# Reshaping a nanobody against a bacterial globin

The target was a globin from Rhodanobacteraceae, possibly one domain of the full protein: MNLSPQDKELLRRIDEVLHYRWDPIGVAGVPQASDEYESYVPQVFQLLKGTVDGKDVADYLNWLGTEHIGMGSDPSRDAEVVEALLRWRNHLLE

The starting binder was a 122-residue nanobody: QVQLVETGGGLVQAGGSLRLSCAASGNTFGISIMGWYRQAPGKQRELVAAIFTSGNAFYADSVQGRFTISRDNAKNAVYLQMNSLTPEDTAVYFCNAFRPARTGYERAQSYWGQGTQVTVSS

In silico complex, binder last:
Amino acid sequence: MNLSPQDKELLRRIDEVLHYRWDPIGVAGVPQASDEYESYVPQVFQLLKGTVDGKDVADYLNWLGTEHIGMGSDPSRDAEVVEALLRWRNHLLE
Amino acid sequence: QVQLVETGGGLVQAGGSLRLSCAASGNTFGISIMGWYRQAPGKQRELVAAIFTSGNAFYADSVQGRFTISRDNAKNAVYLQMNSLTPEDTAVYFCNAFRPARTGYERAQSYWGQGTQVTVSS
Repeated sequence: MNLSPQDKELLRRIDEVLHYRWDPIGVAGVPQASDEYESYVPQVFQLLKGTVDGKDVADYLNWLGTEHIGMGSDPSRDAEVVEALLRWRNHLLE
Repeated sequence: QVQLVETGGGLVQAGGSLRLSCAASGNTFGISIMGWYRQAPGKQRELVAAIFTSGNAFYADSVQGRFTISRDNAKNAVYLQMNSLTPEDTAVYFCNAFRPARTGYERAQSYWGQGTQVTVSS
């Protein structure tokens, strides 16, 4: 399936937000770890496009931090990340 | 405390189907993601499928198109329809329920069932 230019931009912004704002491992600014969260980007994209209030995205981030990464969870940071992601979606996909 | 009870496992011929069910009871408030993991002998437990309260679902690549997860929020139950089974699907299947952490209060919590055996014979 071909992605629109706006979808491609949103995917890049999701990756950026996960890396620099979410970053539960703490690898922002480490060039060797720039792809640390890339595998999560497609699912975040799907959830973000389908959500009204971001709840599924927040729950997914909490689940990843707890069950897959093992660093625990930070619901306040997850909420701030989701707000940033919703702003990008709304800006890019109107 | 949350208790998960799985049903529906058993022996089936390759190409056949099974339907797994899991019901959660106890203090189920705040459970958001439910799903199924499986573990074959000598292997690590792996995610099979998960579903959010919204009905959004995702699947491991190995089961995509063959398995369908569904959920009844009123009953706190999750179901896994498994079609086109192969011997490589043989495993103990575990129901899982996840309560996300909430600001100011609880840690995130995972709850697990005891597992149900699925055996696919050739």

Residues are numbered sequentially along each chain, without an antibody numbering scheme. Every structure and binding effect here was computed, and none was measured in an experiment.

The nanobody sat against a mostly helical face of the target. Its Ile33, Leu47, Phe58 and Phe98 gathered around the target's Trp63, while its Phe52 lay against the target's Leu47, Asp56 and Tyr60. Polar links ran from binder Ser54 and Asn56 to target Asp56, from Ser32 and Arg102 to target Asp59, and from Ser110 to target Glu67.

Each variant was built on the best design so far, called the reference. All swaps were in the binder.

1. With Ser54 to Arg, Phe58 to Pro and Phe98 to Tyr introduced, predicted affinity fell. No reliable binding position emerged. Proline could have disturbed the strand that held Phe58 against the target's Gln43, Tyr60 and Trp63, but the three effects could not be separated.

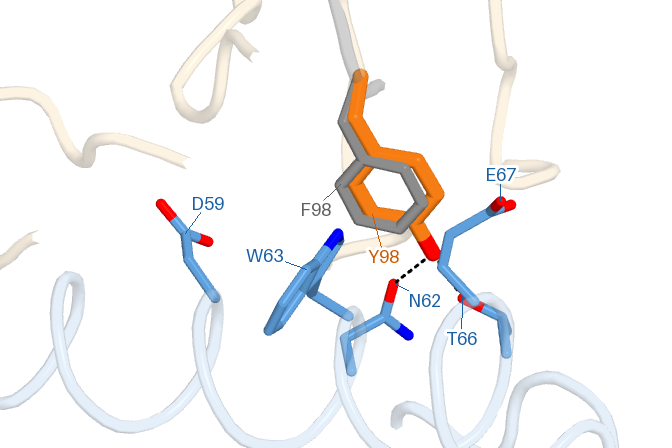
Phe98 to Tyr near target Asn62, Trp63, Thr66 and Glu67, with the old side chain gray, the new one orange and target residues blue. Throughout, dashed lines are the polar contacts of just the one model drawn; the text goes by what most predictions agree on, which may be fewer bonds.

2. The model suggested that Ser54 to Gln with Phe98 to Ile greatly hindered recognition of the target. The complex was too uncertain to read. Glutamine may have been too long to reproduce serine's hydrogen bond to target Asp56, and isoleucine lacked the ring that had rested on target Trp63.

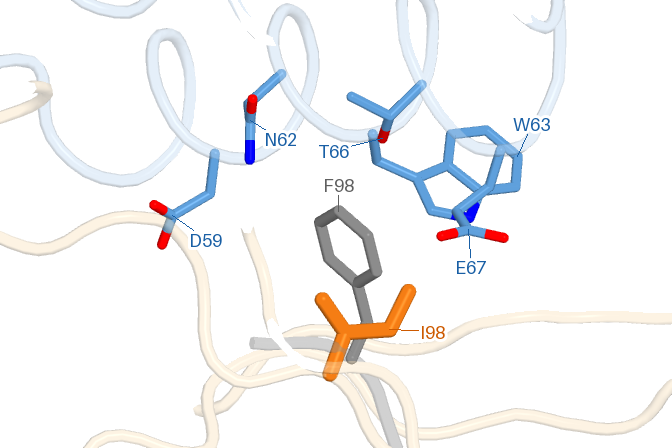
Phe98 to Ile beside target Asn62, Trp63, Thr66 and Glu67.

3. Phe98 to Asn plus Pro100 to Arg brought a large loss in computed affinity. The binder could not be placed with confidence. The swaps removed an aromatic surface and put a long, charged side chain where compact proline had met the target's Asp59 and Asn62. Either might have been costly.

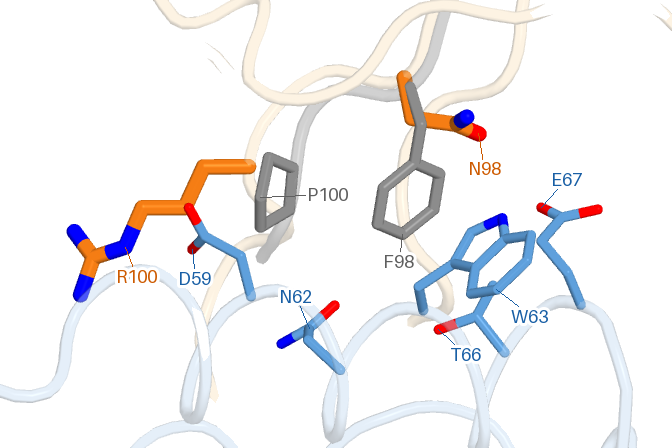
Phe98 to Asn and Pro100 to Arg, laid onto the reference pose, with target Asp59, Asn62 and Trp63.

4. The variant carrying Ser32 to Lys and Ile33 to Tyr was predicted to bind far more weakly than the reference. Its orientation was unresolved. Both original residues had touched target Asp59, and although lysine offered a complementary charge, the larger pair may have crowded this spot.

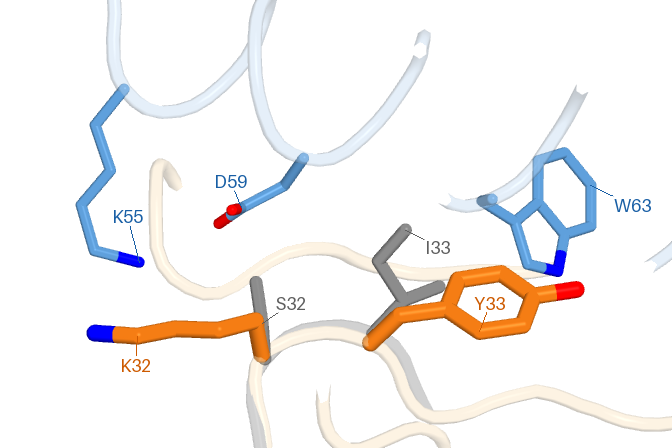
Ser32 to Lys and Ile33 to Tyr, laid onto the reference pose, near target Lys55, Asp59 and Trp63.

5. When Ile33 to Val, Ala57 to Ser and Pro100 to Gly were introduced, the modelled complex was much weaker. No dependable arrangement appeared. Ala57 had made no lasting contact, but the other swaps trimmed side chains touching target Asp59, and glycine may also have loosened CDR3.

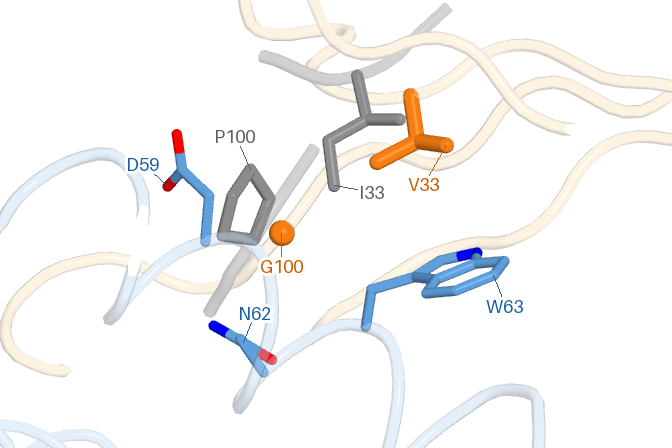
Ile33 to Val and Pro100 to Gly with target Asp59, Asn62 and Trp63.

6. Phe98 to Leu rendered the binder far less potent in the prediction. This swap alone left the binding position uncertain. Phenylalanine had fitted against the target's Asn62, Trp63, Thr66 and Glu67, and since leucine is also hydrophobic, the flat shape of the ring probably mattered.

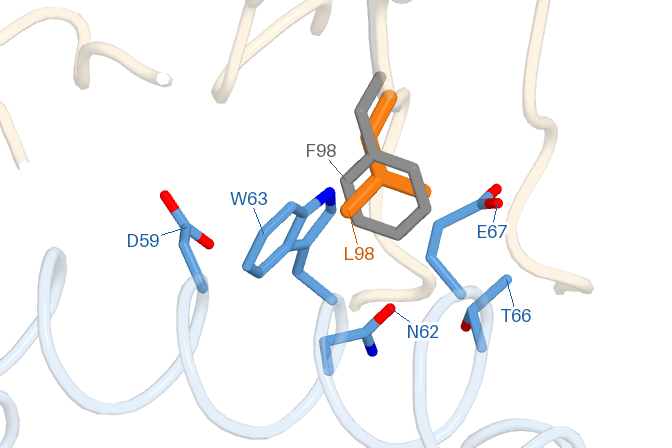
Phe98 to Leu among target Asn62, Trp63, Thr66 and Glu67.

7. With Phe58 to Met and Pro100 to Thr introduced, predicted affinity rose. Flexible methionine kept the contacts with target Gln43, Tyr60 and Trp63. Threonine stayed against target Asp59 and Asn62 and added a hydrogen bond to Asp59, which proline could not donate. Binder Ser32 lost its own hydrogen bond to that aspartate, while binder Phe52 came into contact with it. Neither swap could take sole credit, and both entered the reference.

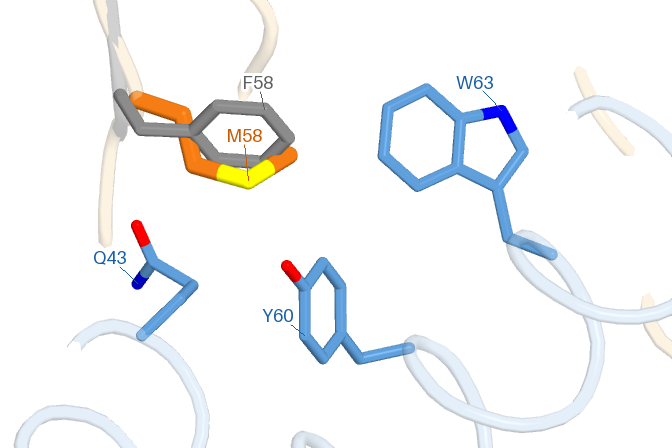
Phe58 to Met against target Gln43, Tyr60 and Trp63.

8. The model suggested that Phe98 to His enhanced recognition of the target. Histidine kept a flat ring against target Trp63, Thr66 and Glu67 and added hydrogen bonds to Asn62 and Glu67. A polar ring apparently suited this partly polar site, even though binder Phe52 slipped away from target Asp59. His98 was carried forward.

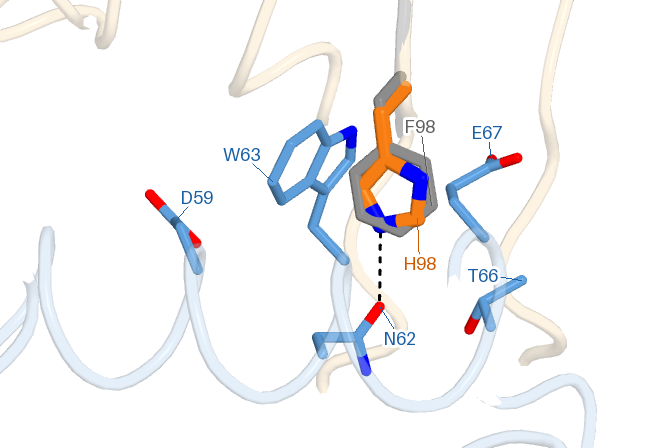
Phe98 to His among target Asn62, Trp63, Thr66 and Glu67.

9. Phe29 to Ser, Thr53 to Glu and Gly55 to Leu together gave a gain in computed affinity. Threonine's hydrogen bond to target Lys55 became a salt bridge from glutamate, and binder Phe52 regained target Asp59. Binder positions 29 and 55 made no consistent contact before or after. The charge pair was the likeliest explanation, though it was not tested alone. All three swaps joined the reference.

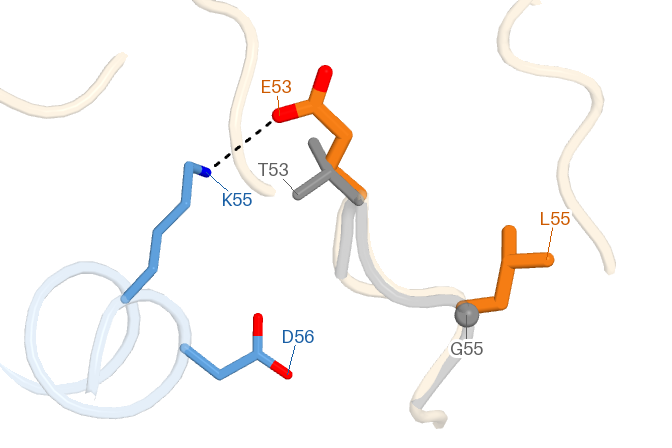
Thr53 to Glu and Gly55 to Leu near target Lys55 and Asp56.

10. The variant with Ser54 to Tyr, Met58 to Val and Thr100 to Leu was expected to bind far more weakly than the reference. The model found no convincing fit. Leucine could not supply threonine's hydrogen bond to target Asp59, tyrosine was bulky for the spot beside target Asp56, and valine had less reach than methionine.

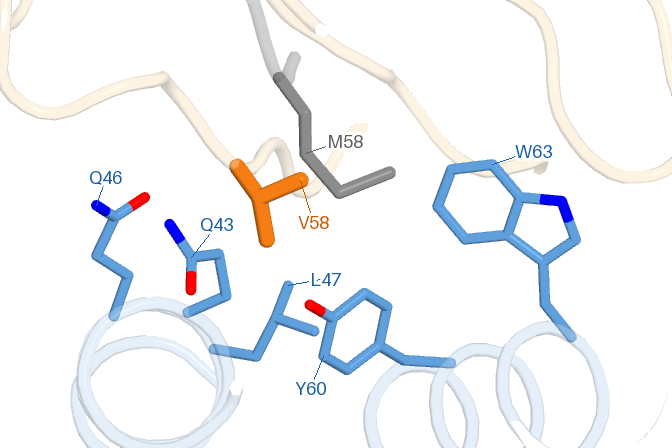
Met58 to Val near target Gln43, Leu47, Tyr60 and Trp63.

11. When Ser32 to Pro, Thr103 to Val and Ala108 to Pro were introduced, the modelled complex was much weaker. Its geometry was unreliable. Ser32 had touched target Asp59 and Ala108 target Thr66, while Thr103 only grazed target Pro75. The prolines may have distorted the binding loops.

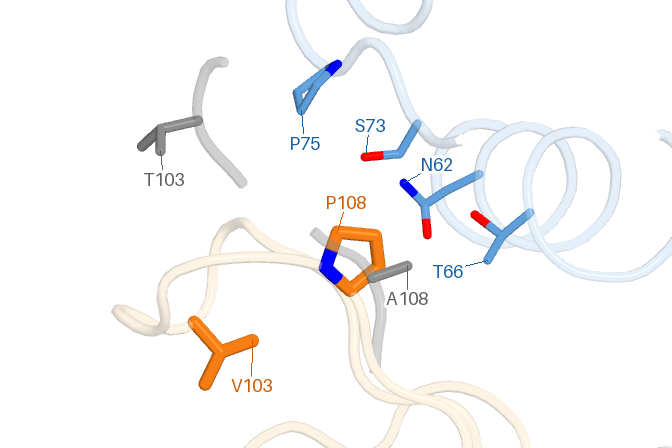
Thr103 to Val and Ala108 to Pro near target Asn62, Thr66 and Pro75.

12. His98 to Phe with Ala108 to Ser rendered the binder less potent in the prediction. Phenylalanine preserved the packing but gave up the hydrogen bonds to target Asn62 and Glu67. Serine stayed against target Thr66 and bonded to Asn62, while binder Ala101 lost its backbone bond to that asparagine. The result agreed with the earlier preference for histidine.

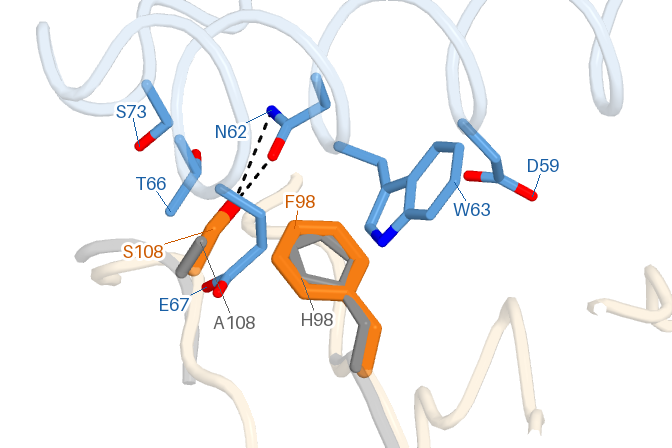
His98 to Phe and Ala108 to Ser with target Asn62, Trp63, Thr66 and Glu67.

13. With Glu53 to Gly, Gly104 to Arg and Ser110 to Thr introduced, predicted affinity fell sharply. No trustworthy complex formed in the model. Glycine removed the side chain that paired with target Lys55, threonine added a branch beside target Glu67, and arginine added bulk near target Pro75. Their separate costs were unknown.

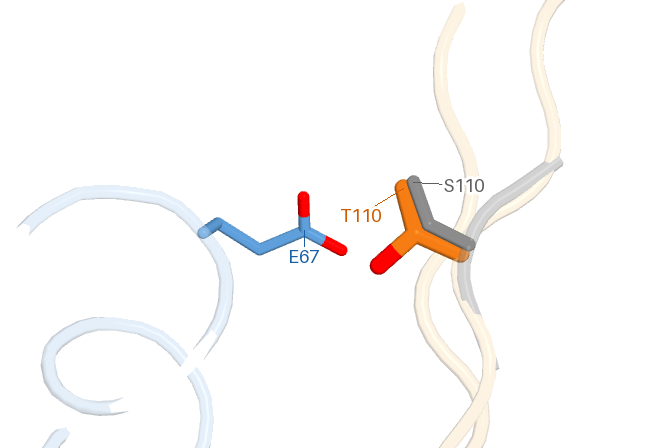
Ser110 to Thr, laid onto the reference pose, beside target Glu67.

14. The model suggested that Phe52 to Thr hindered recognition of the target. Threonine touched target Asp56 and hydrogen-bonded to it, but lost the ring's contacts with target Leu47, Asp59 and Tyr60. Binder Met58 also left target Trp63, and binder Glu53 ended up near the like charge of target Asp59. The new bond seemed poor compensation for the broad packing.

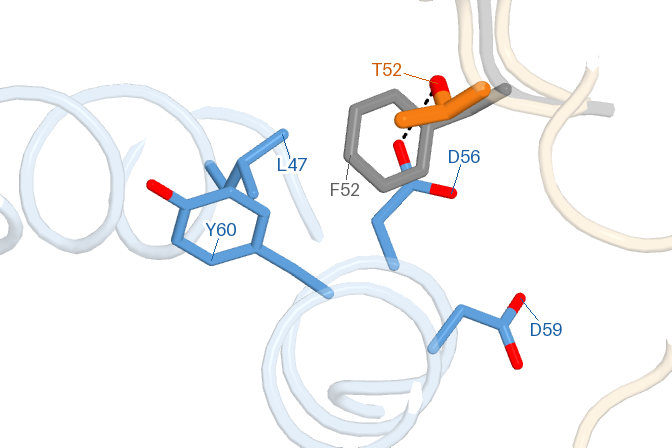
Phe52 to Thr with target Leu47, Asp56, Asp59 and Tyr60.

15. Phe52 to Val, Thr100 to His and Thr103 to Phe brought a large loss in computed affinity. The binder's placement was unclear. Removing the ring beside target Leu47 and Tyr60 may again have hurt, as may the extra bulk near target Asp59 and Pro75.

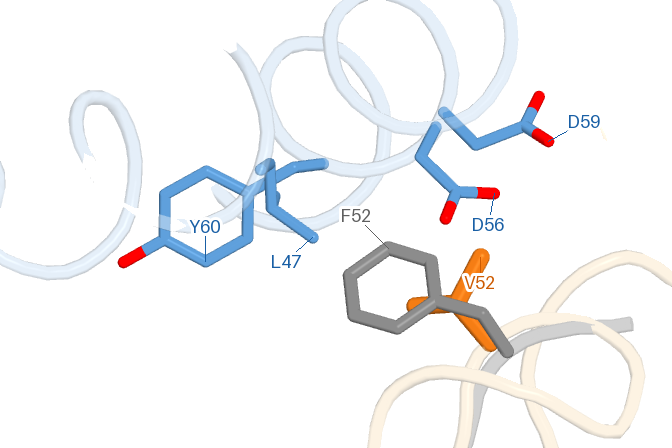
Phe52 to Val, laid onto the reference pose, with target Leu47, Asp56, Asp59 and Tyr60.

16. The Gly104 to Leu variant was about level with the reference in predicted binding. Like glycine, leucine only brushed target Pro75, so the added hydrophobic surface apparently found little to bury. The swap was not kept.

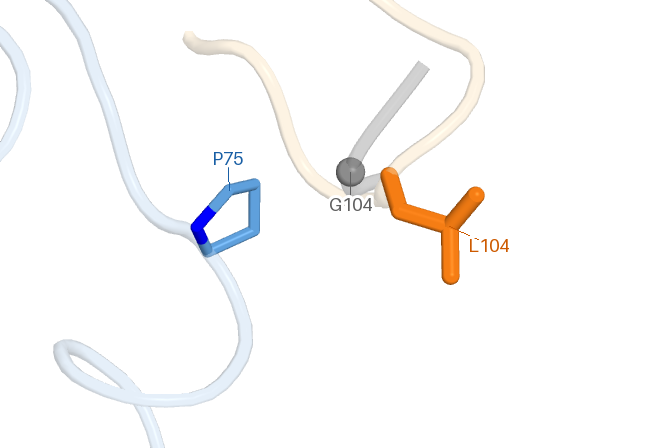
Gly104 to Leu near target Pro75.

17. When Met58 to Glu and Thr100 to Phe were introduced, the modelled complex was much weaker. It had no well-defined arrangement. Glutamate brought a charge to the position facing target Tyr60 and Trp63, and phenylalanine removed the hydroxyl that bonded to target Asp59. Either could explain the loss.

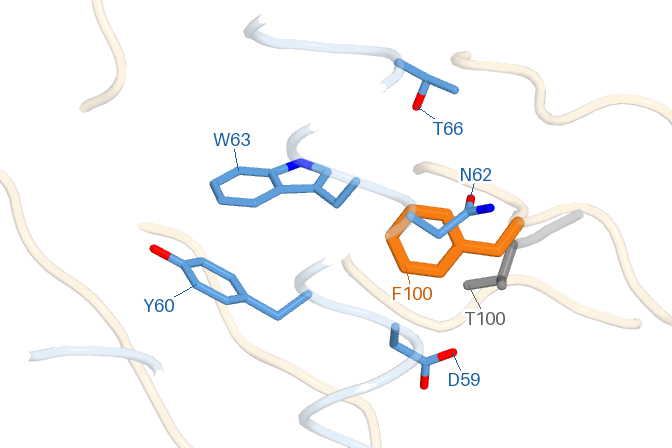
Thr100 to Phe, laid onto the reference pose, near target Asp59, Asn62 and Trp63.

The best design overall was variant 9, carrying Phe29 to Ser, Thr53 to Glu, Gly55 to Leu, Phe58 to Met, Phe98 to His and Pro100 to Thr. It was predicted to bind far better than the start, with moderate confidence in its interface.

Its sequence was: QVQLVETGGGLVQAGGSLRLSCAASGNTSGISIMGWYRQAPGKQRELVAAIFESLNAMYADSVQGRFTISRDNAKNAVYLQMNSLTPEDTAVYFCNAHRTARTGYERAQSYWGQGTQVTVSS

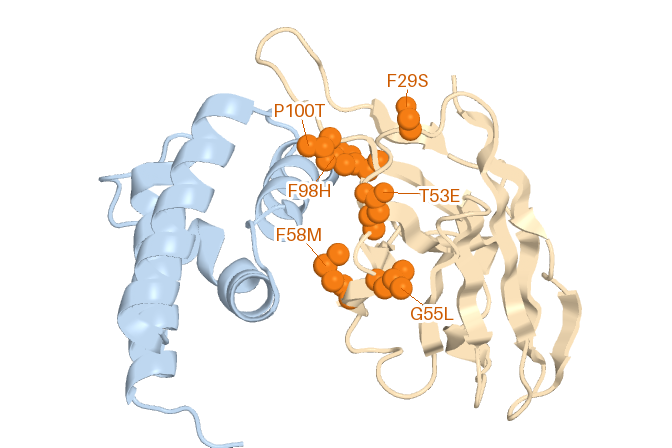
The final complex, with the target pale blue, the binder pale orange and the side chains that differ from the start as orange spheres.

## What this target wants

The predictions favored a hydrophobic core around the target's Leu47, Tyr60 and Trp63, covered by binder Ile33, Leu47, Ala50, Phe52 and Met58. Single swaps gave the clearest guidance: keep the large ring at binder position 52, and use a flat ring at 98, preferably histidine, which could also hydrogen-bond to target Asn62 and Glu67.

Around that core, the favored design matched the target's polar groups: Glu53 for target Lys55, Ser54 and Asn56 for target Asp56, Thr100 and Arg102 for target Asp59, Tyr37 for target His68, and Ser110 for target Glu67. None of these pairings was tested alone.

The predictions argued against leucine at binder position 98 and threonine at 52. More tentatively, since these swaps came in groups, they disfavored bulky residues at 54 and 100, a charge at 58, and new prolines at contact positions.